# Shaping a minibinder for a GYD domain-containing protein

The target is a GYD domain-containing protein.

Target sequence: MPRYIVTGCYTPSAMKAMIESPGDREAAARAIVEAAGGALESYYLTTGDSDFAIQVTIDDASSLLAGLLATGASGTVSNLKTVRAFTSDEFTAMQKKAGGIAKSYKAPGN

Starting binder sequence: SRERERLRQALLRLLREQLAELERLMARGSDPIMAGNLYSIVEFAIDLVENEDFSIDELRRYRDVAEEIRRAIREVRRSQ

In silico complex, binder last:
Amino acid sequence: MPRYIVTGCYTPSAMKAMIESPGDREAAARAIVEAAGGALESYYLTTGDSDFAIQVTIDDASSLLAGLLATGASGTVSNLKTVRAFTSDEFTAMQKKAGGIAKSYKAPGN
Amino acid sequence: SRERERLRQALLRLLREQLAELERLMARGSDPIMAGNLYSIVEFAIDLVENEDFSIDELRRYRDVAEEIRRAIREVRRSQ
Repeated sequence: MPRYIVTGCYTPSAMKAMIESPGDREAAARAIVEAAGGALESYYLTTGDSDFAIQVTIDDASSLLAGLLATGASGTVSNLKTVRAFTSDEFTAMQKKAGGIAKSYKAPGN
Repeated sequence: SRERERLRQALLRLLREQLAELERLMARGSDPIMAGNLYSIVEFAIDLVENEDFSIDELRRYRDVAEEIRRAIREVRRSQ
């Protein structure tokens, strides 16, 4: 199942609303991701240029894009960014595949 | 297939046109939060279509989302 990391910031209005009505933001994120047909693998509030980082797995990339659009249009987040992510095991498999291709390559004149 | 590749290229043209429109809207300062989010979403969508091997059915679903993005871009344009 394809994996993605989504980062962004909460807008000032969203932060005000969360202070006035505190709630479980991980549960809220999970509900959105599950409605899109995915799974929320992790949720972190972060320091730095973003406020949150979530990890999502989902088979249908169009459903991910629809969820991102709904979220990005909601007025609750800004600076929204998404990347495709691979686990360490997936990267190891890629390294082994690349090494196999390199060994199989024959220079001209073979 | 030829149909798949034709659909893929048509989708890329649409998404690139959307990205260019968002660049113009961002330069004018129209709804900078929304325009910035849409720009990032369209940029990510282009990356997926360029680098993933989508079926015809997946590309059609992608096109439907691109139509929703077009509606959102119109809202940014109207927000002045």

All structures and binding effects here are computed predictions, not measurements, and may be mistaken.

## 1. I41->V

The swap I41->V, in the binder's second helix, leaves the design ranking about level with the start. Isoleucine lies against the target's L68 and L80. Valine, shorter by a carbon, keeps L68 but no longer reaches L80.

Other contacts shift in both directions. For example, binder N37 loses its hydrogen bond to the backbone of target L80, while binder S40 settles against that leucine and binder L48 meets target A61 and L65. These changes may offset one another, and a slightly smaller hydrophobic residue seems acceptable at position 41. The starting design remains the incumbent, the best so far and the one on which new swaps are made.

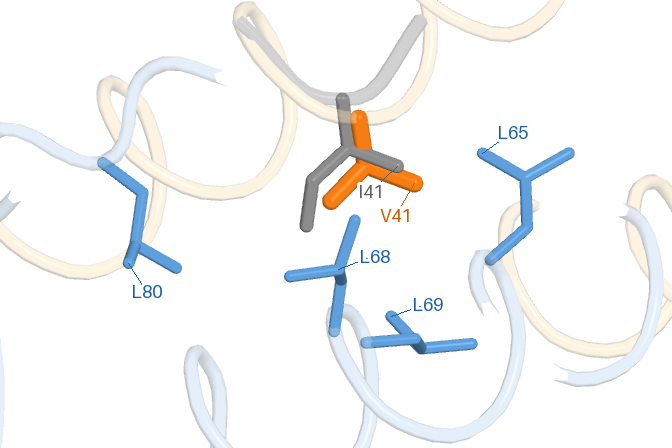
The binder swap I41->V beside target L65, L68, L69 and L80, with the old side chain in gray, the new one in orange and target residues in blue. The close-ups each come from a single predicted structure, whose polar contacts are dashed; some don't hold up in repeat predictions, and the text doesn't count them.

## 2. I33->L/F44->L/A45->L

With I33->L/F44->L/A45->L, all in the binder's second helix, the modelled interaction gets much weaker. Binder L33 keeps the contacts that isoleucine makes with target T11 and S78, and adds G75. Binder F44 spreads its ring across target Y4, L64, L65, L68, T82 and V83, whereas leucine reaches only L65 and T82. At binder position 45, leucine meets the same partner as alanine, target L65.

The smaller footprint at 44 could be costly, or the extra bulk at 45 could crowd a place where a methyl group already reaches the target. Because the swaps arrive together, none can be singled out.

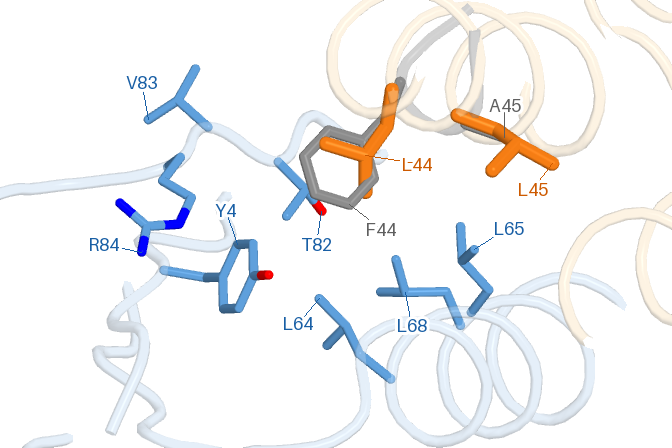
Binder swaps F44->L/A45->L, with target Y4, L64, L65, L68, T82, V83 and R84.

## 3. I33->Y/F44->S/E68->I

Combining I33->Y/F44->S/E68->I, across the binder's second and third helices, gives a design that scores far below the incumbent. Binder Y33 keeps target T11 but loses S78. Binder S44 touches target T82 and hydrogen-bonds to its backbone, giving up the rest of the surface that phenylalanine covers. Binder I68 rests against target L69, which glutamate only grazes.

A salt bridge also appears between binder E43 and target K81, while binder A45 loses target L65. One plausible reading is that new polar contacts cannot pay for uncovering a hydrophobic patch, although the other swaps may share the blame with serine.

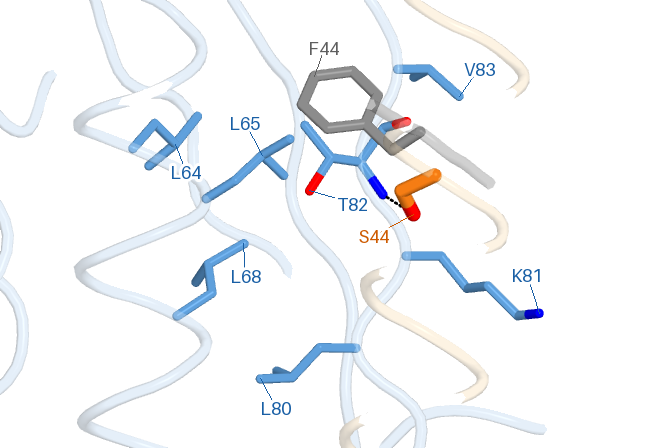
Binder swap F44->S among target L64, L65, L68 and L80 through V83.

## 4. M34->R

M34->R, in the binder's second helix, is predicted to leave binding essentially unchanged. Methionine lies against target A73, while arginine only brushes target G72 and A73. Elsewhere, binder L48 gains target A61 and binder Y62 hydrogen-bonds to the backbone of target S62, as binder I41, F44 and V65 shed some packing.

Since a charged residue can replace it at no evident cost, the methionine probably contributes little. The incumbent stays as it is.

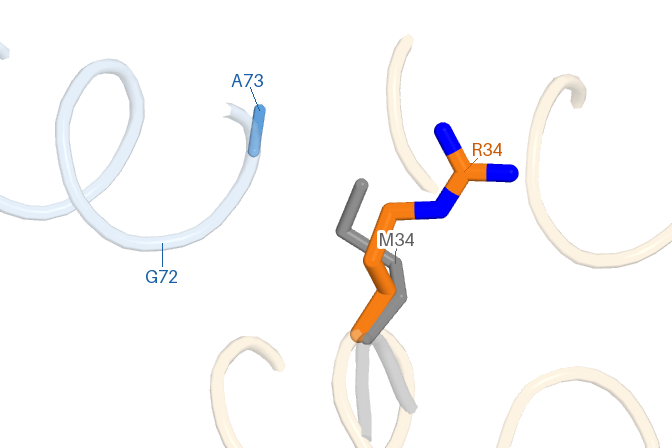
Binder swap M34->R next to target G72 and A73.

## 5. I41->F/V65->W/E68->Y

The design carrying I41->F/V65->W/E68->Y ranks far worse. In the incumbent, I41 on the second helix meets target L68 and L80. On the third helix, binder V65 fits against target S62, L65 and A66, and binder E68 skims target L69.

The variant cannot be placed on the target with confidence, so its contacts are unknown. Each swap introduces a large aromatic ring facing a helical part of the target, and together they may exceed the space available.

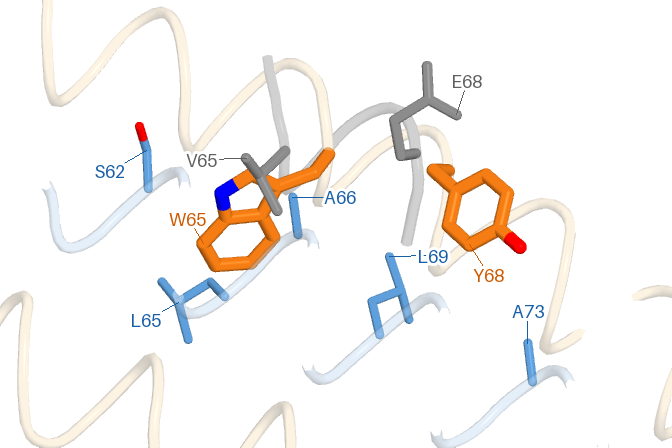
Binder swaps V65->W/E68->Y, with target S62, L65, A66, L69 and A73.

## 6. L38->Q/R61->Q/A72->L

Together, L38->Q/R61->Q/A72->L are predicted to impair binding severely. Beforehand, binder L38 in the second helix and A72 in the third make only glancing contact with target L69, while binder R61, also in the third, forms a salt bridge with target D60.

No reliable arrangement of the new complex emerges. Glutamine at 61 lacks the charge for a salt bridge, but a polar residue at 38 or a larger one at 72 could also disturb how the binder's own helices fit together.

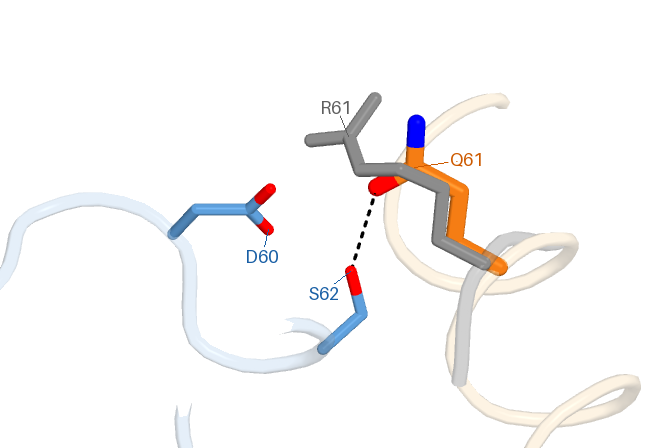
Binder swap R61->Q near target D60 and S62.

## 7. I33->L/F44->G/R61->I

Under I33->L/F44->G/R61->I, the design falls far below the incumbent. The original binder residues serve separate regions: I33 touches the target's loop residues T11 and S78, F44 covers the patch around target L65 and T82, and R61 pairs with target D60.

The variant's placement is too uncertain to read contacts from. Chemically, glycine offers no side chain for packing and tends to destabilize a helix, and isoleucine cannot replace arginine's charge. Either could contribute, as could the swap at 33.

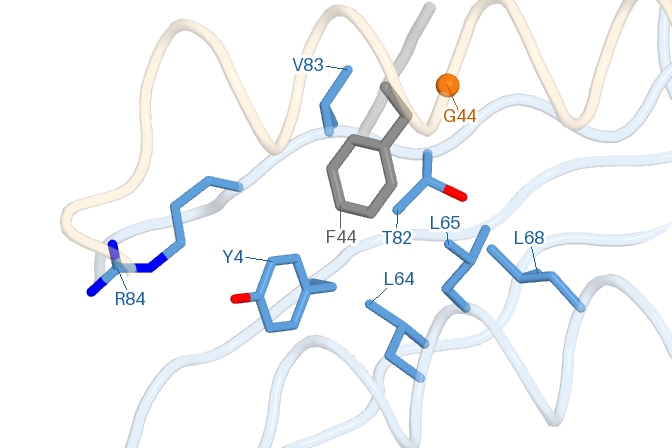
Binder swap F44->G, with target Y4, L64, L65, L68, T82, V83 and R84.

## 8. E68->K

Reversing a charge in the binder's third helix with E68->K makes no appreciable difference to the ranking. Lysine, like glutamate, only grazes target L69, so neither charge appears to have a partner on the target.

Binder I41, F44 and V65 lose their contacts with target L80, V83 and A66, respectively. That these can lapse without moving the outcome suggests that they are marginal. The swap is not kept.

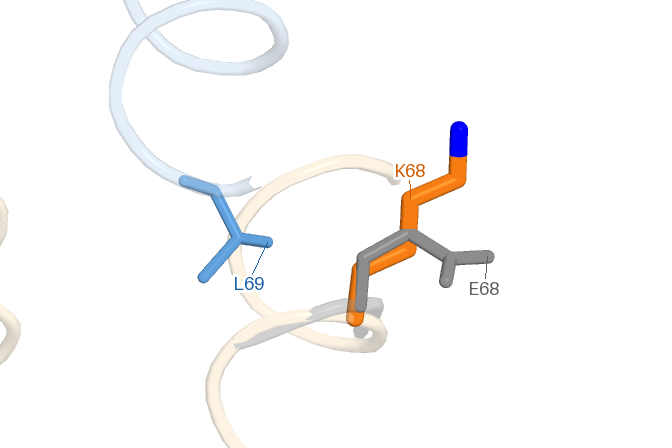
Binder swap E68->K beside target L69.

## 9. L14->F/M34->R/F44->L

With L14->F/M34->R/F44->L, the modelled interaction gets stronger, and this design becomes the incumbent. Binder position 14, in the first helix, has no consistent target contact as either residue. Binder R34 again trades methionine's packing on target A73 for a light touch on G72 and A73. Binder L44 retains only target L65 and T82 from phenylalanine's broad footprint, but binder L48 now reaches target Y4. Binder I41 loses target L80.

The contacts do not readily explain the gain. M34->R is neutral alone in design 4, and neither of the other swaps is isolated. F14 might alter the binder's internal packing, and L44 might leave room for L48. Because F44->L also appears in design 2, its smaller footprint is evidently not enough to sink every design that carries it. All three swaps go forward.

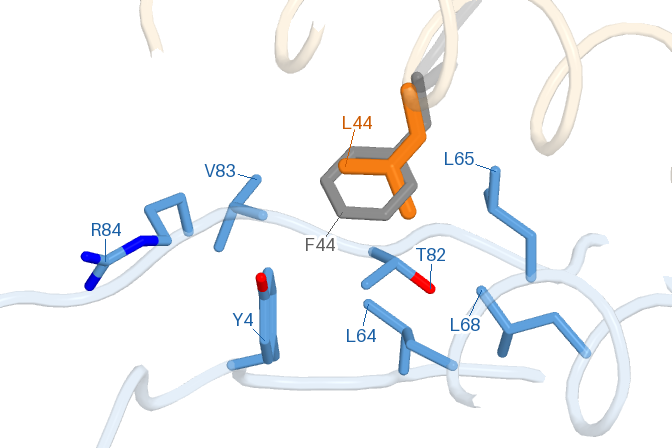
Binder swap F44->L facing target Y4, L64, L65, L68, T82, V83 and R84.

## 10. Y39->K

After Y39->K, the design scores about the same as the new incumbent. Although position 39 belongs to the binder's second helix, neither tyrosine nor lysine keeps in contact with the target. Neighbors along a helix point in different directions, which probably lets this position change its chemistry freely while adjacent binder S40 engages the target. The incumbent retains Y39.

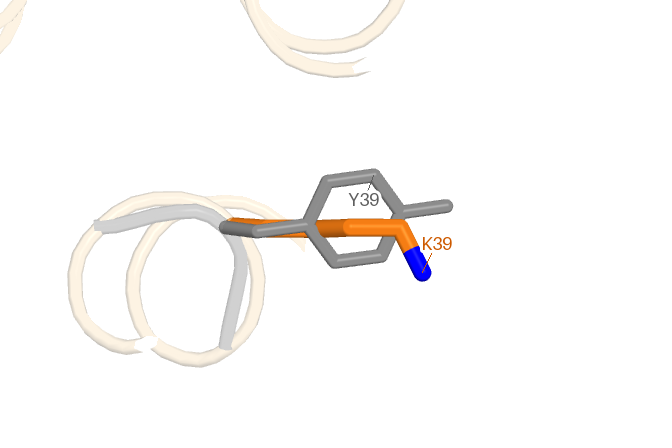
Binder swap Y39->K, with no target residue near enough to draw.

## 11. A45->M/F54->L/E68->Y

The set A45->M/F54->L/E68->Y greatly weakens the modelled interaction. Binder M45 meets target L65, as alanine does. In a binder loop, F54 rests on target A61, a contact that leucine fails to maintain. Binder Y68 lies more fully against target L69 than glutamate does.

Beyond the swapped positions, binder L48 loses target Y4, binder V65 loses target S62 and A66, and binder I41 gains target L69. This pattern could reflect a shift in how the helices sit. Design 2 also enlarges A45 and fares badly, which hints at a need for a small residue there, though neither design tests it alone.

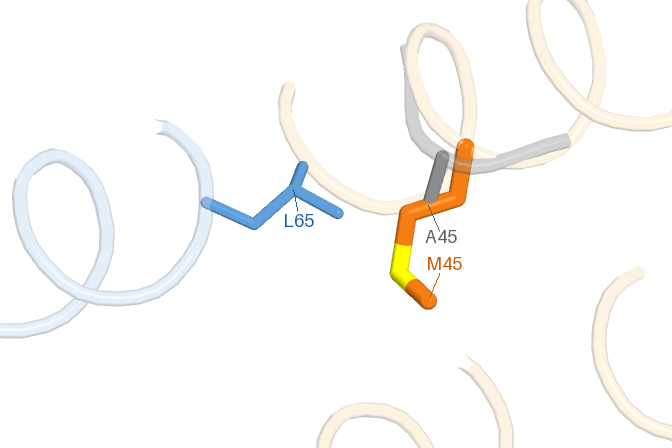
Binder swap A45->M against target L65.

## 12. I33->Y/N37->W/L44->H

Introducing I33->Y/N37->W/L44->H along the binder's second helix makes the design rank much worse. In the incumbent, N37 hydrogen-bonds to the backbone of target G72, V77, N79 and L80. On either side of it, binder I33 touches target T11 and S78, and binder L44 touches target L65 and T82.

The prediction gives no dependable position for the variant. Asparagine's compact amide can both donate and accept hydrogen bonds, which suits the backbone of a loop, and bulky tryptophan cannot reproduce that pattern. This is a likely cause, but the ring added at 33 and the polarity added at 44 may matter too.

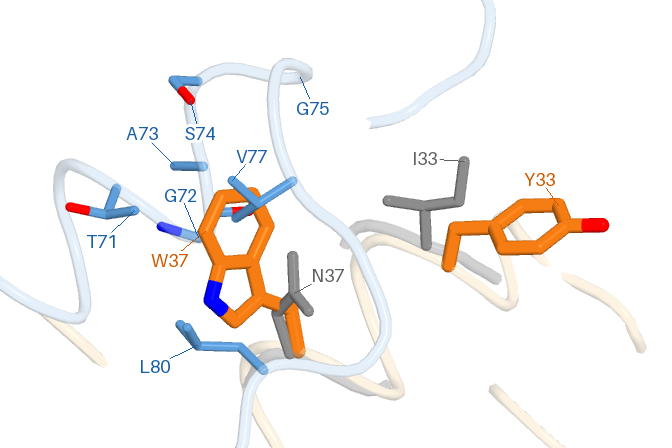
Binder swaps N37->W/I33->Y, with the variant laid onto the incumbent's pose near target T71 through G75, V77 and L80.

## 13. S55->T

S55->T, in a binder loop, leaves predicted binding about where it is. Neither residue makes a lasting contact with the target. Threonine keeps the hydroxyl and adds a methyl group, a modest change that the loop seems to accommodate. The incumbent is unchanged.

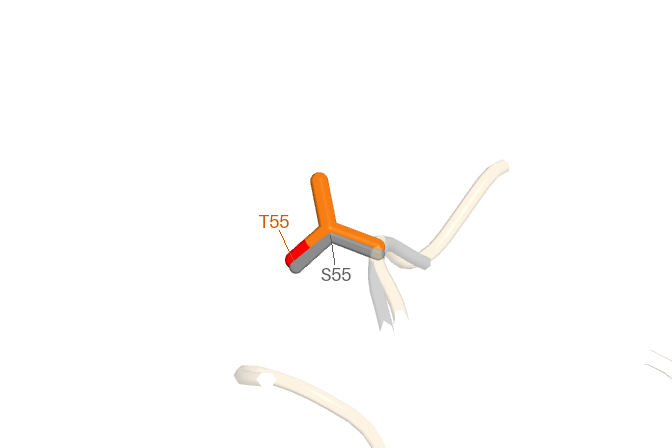
Binder swap S55->T, with no target residue within drawing distance.

## 14. S40->N/I41->E/L48->F

For S40->N/I41->E/L48->F, all in the binder's second helix, the prediction is a large loss of binding. In the incumbent, S40 hydrogen-bonds to the backbone of target L80, I41 leans on target L68, and L48 meets target Y4.

Where the variant sits is unresolved. Glutamate at 41 is a reasonable suspect, since burying a charge against leucine is costly, whereas the valine tolerated in design 1 is still hydrophobic. The larger residues at 40 and 48 cannot be cleared, however.

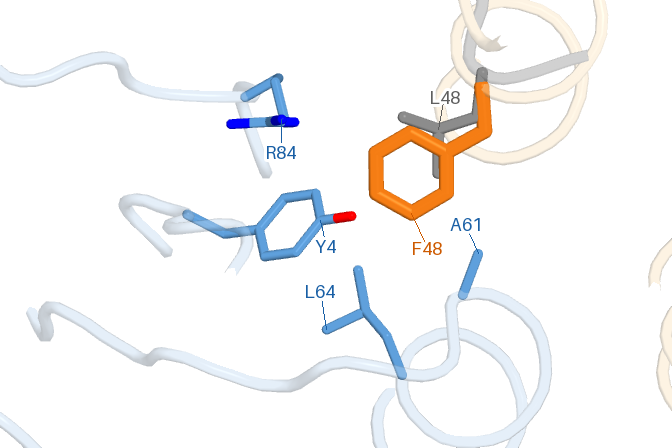
Binder swap L48->F, with the variant superimposed on the incumbent's pose beside target Y4, A61, L64 and R84.

## 15. S40->Q

The single swap S40->Q, in the binder's second helix, ranks on a par with the incumbent. Serine's hydrogen bond to the backbone of target L80 disappears, and the longer glutamine lies along target L80 and K81. The new packing may compensate, or the bond may be worth little to begin with. Serine stays in the incumbent, but it does not appear essential.

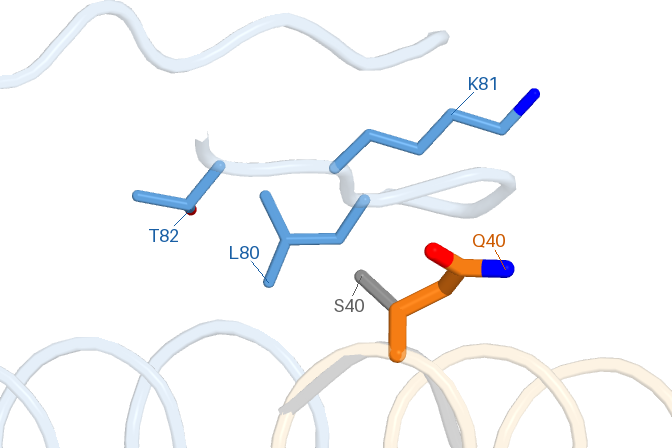
Binder swap S40->Q alongside target L80, K81 and T82.

## 16. Y62->I

Y62->I, in the binder's third helix, is predicted to improve binding, and the design becomes the incumbent. Tyrosine contacts target A61 and L65, while isoleucine contacts target A61 and S62.

Here the credit belongs to one swap, although the shift in contacts does not make the reason obvious. A compact aliphatic side chain may fit more comfortably against these small residues of the target helix than a long aromatic one with a polar tip.

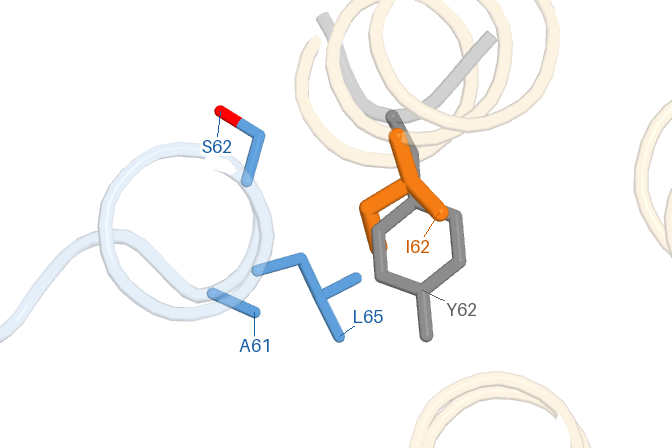
Binder swap Y62->I, with target A61, S62 and L65.

## 17. R8->K/E68->D/R71->K

Under R8->K/E68->D/R71->K, the modelled interaction holds roughly steady. Binder position 8 in the first helix and position 71 in the third have no persistent target contact before or after, and binder D68 skims target L69 just as glutamate does. Every swap preserves charge and lies outside the interface or on its rim, which probably explains the indifference. None is carried forward.

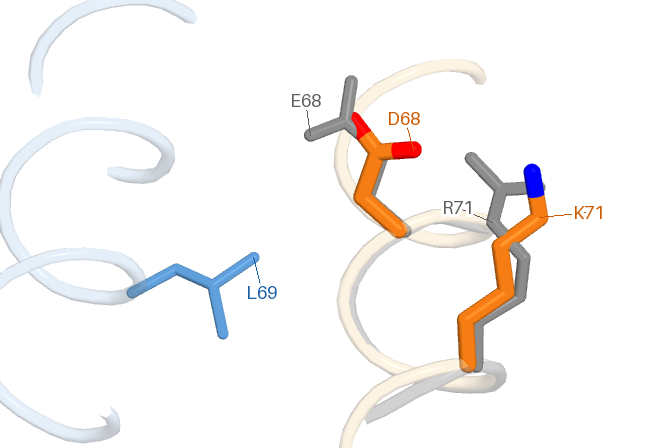
Binder swaps E68->D/R71->K, with target L69.

## What the predictions favor

The best design overall is design 16, which carries L14->F/M34->R/F44->L/Y62->I. It ranks far better than the start, and its interface is predicted with confidence.

Final binder sequence: SRERERLRQALLRFLREQLAELERLMARGSDPIRAGNLYSIVELAIDLVENEDFSIDELRRIRDVAEEIRRAIREVRRSQ

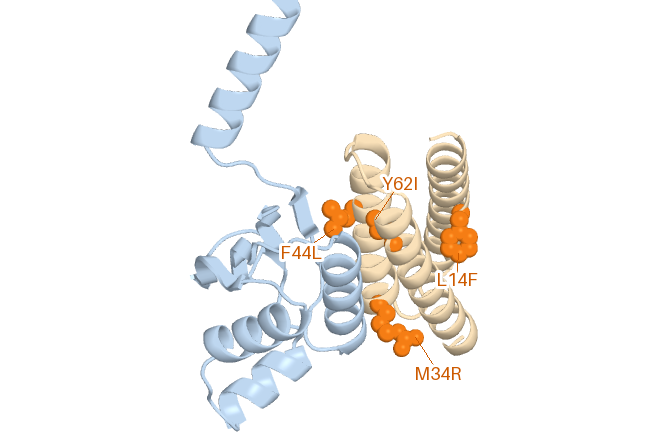
The whole final complex, with the target in pale blue, the binder in pale orange and the side chains that differ from the start as orange spheres.

The predictions favor a binder that lays moderately sized hydrophobic side chains along the target's leucine-rich helix and the neighboring strands. From the binder's second helix, I41 meets target L68, L44 meets target L65 and T82, little A45 meets target L65, and L48 meets target Y4. From the third, I62 meets target A61 and S62, V65 meets target S62, L65 and A66, and I69 meets target L69. Binder F54 adds a ring against target A61. The preference for isoleucine over tyrosine at binder position 62 is the only gain traced to a single swap. Valine also serves at 41, and both leucine and phenylalanine are workable at 44.

Around this hydrophobic center, the favored designs keep binder N37 bonded to the target backbone at G72, V77, N79 and L80, with binder I33 nearby against target T11 and S78. They also keep salt bridges from binder E52 to target R84 and from binder R61 to target D60. Binder positions 8, 34, 39, 40, 55, 68 and 71 can each take at least some change with little effect.

The predictions argue against added bulk at binder positions 37, 41, 45 and 65, a charge at 41, glycine or a polar residue at 44, and loss of the positive charge at 61. Every design that replaces binder I33 or F54 also ranks far worse. These warnings all come from combined swaps, so each marks a likely risk whose individual cost remains unknown.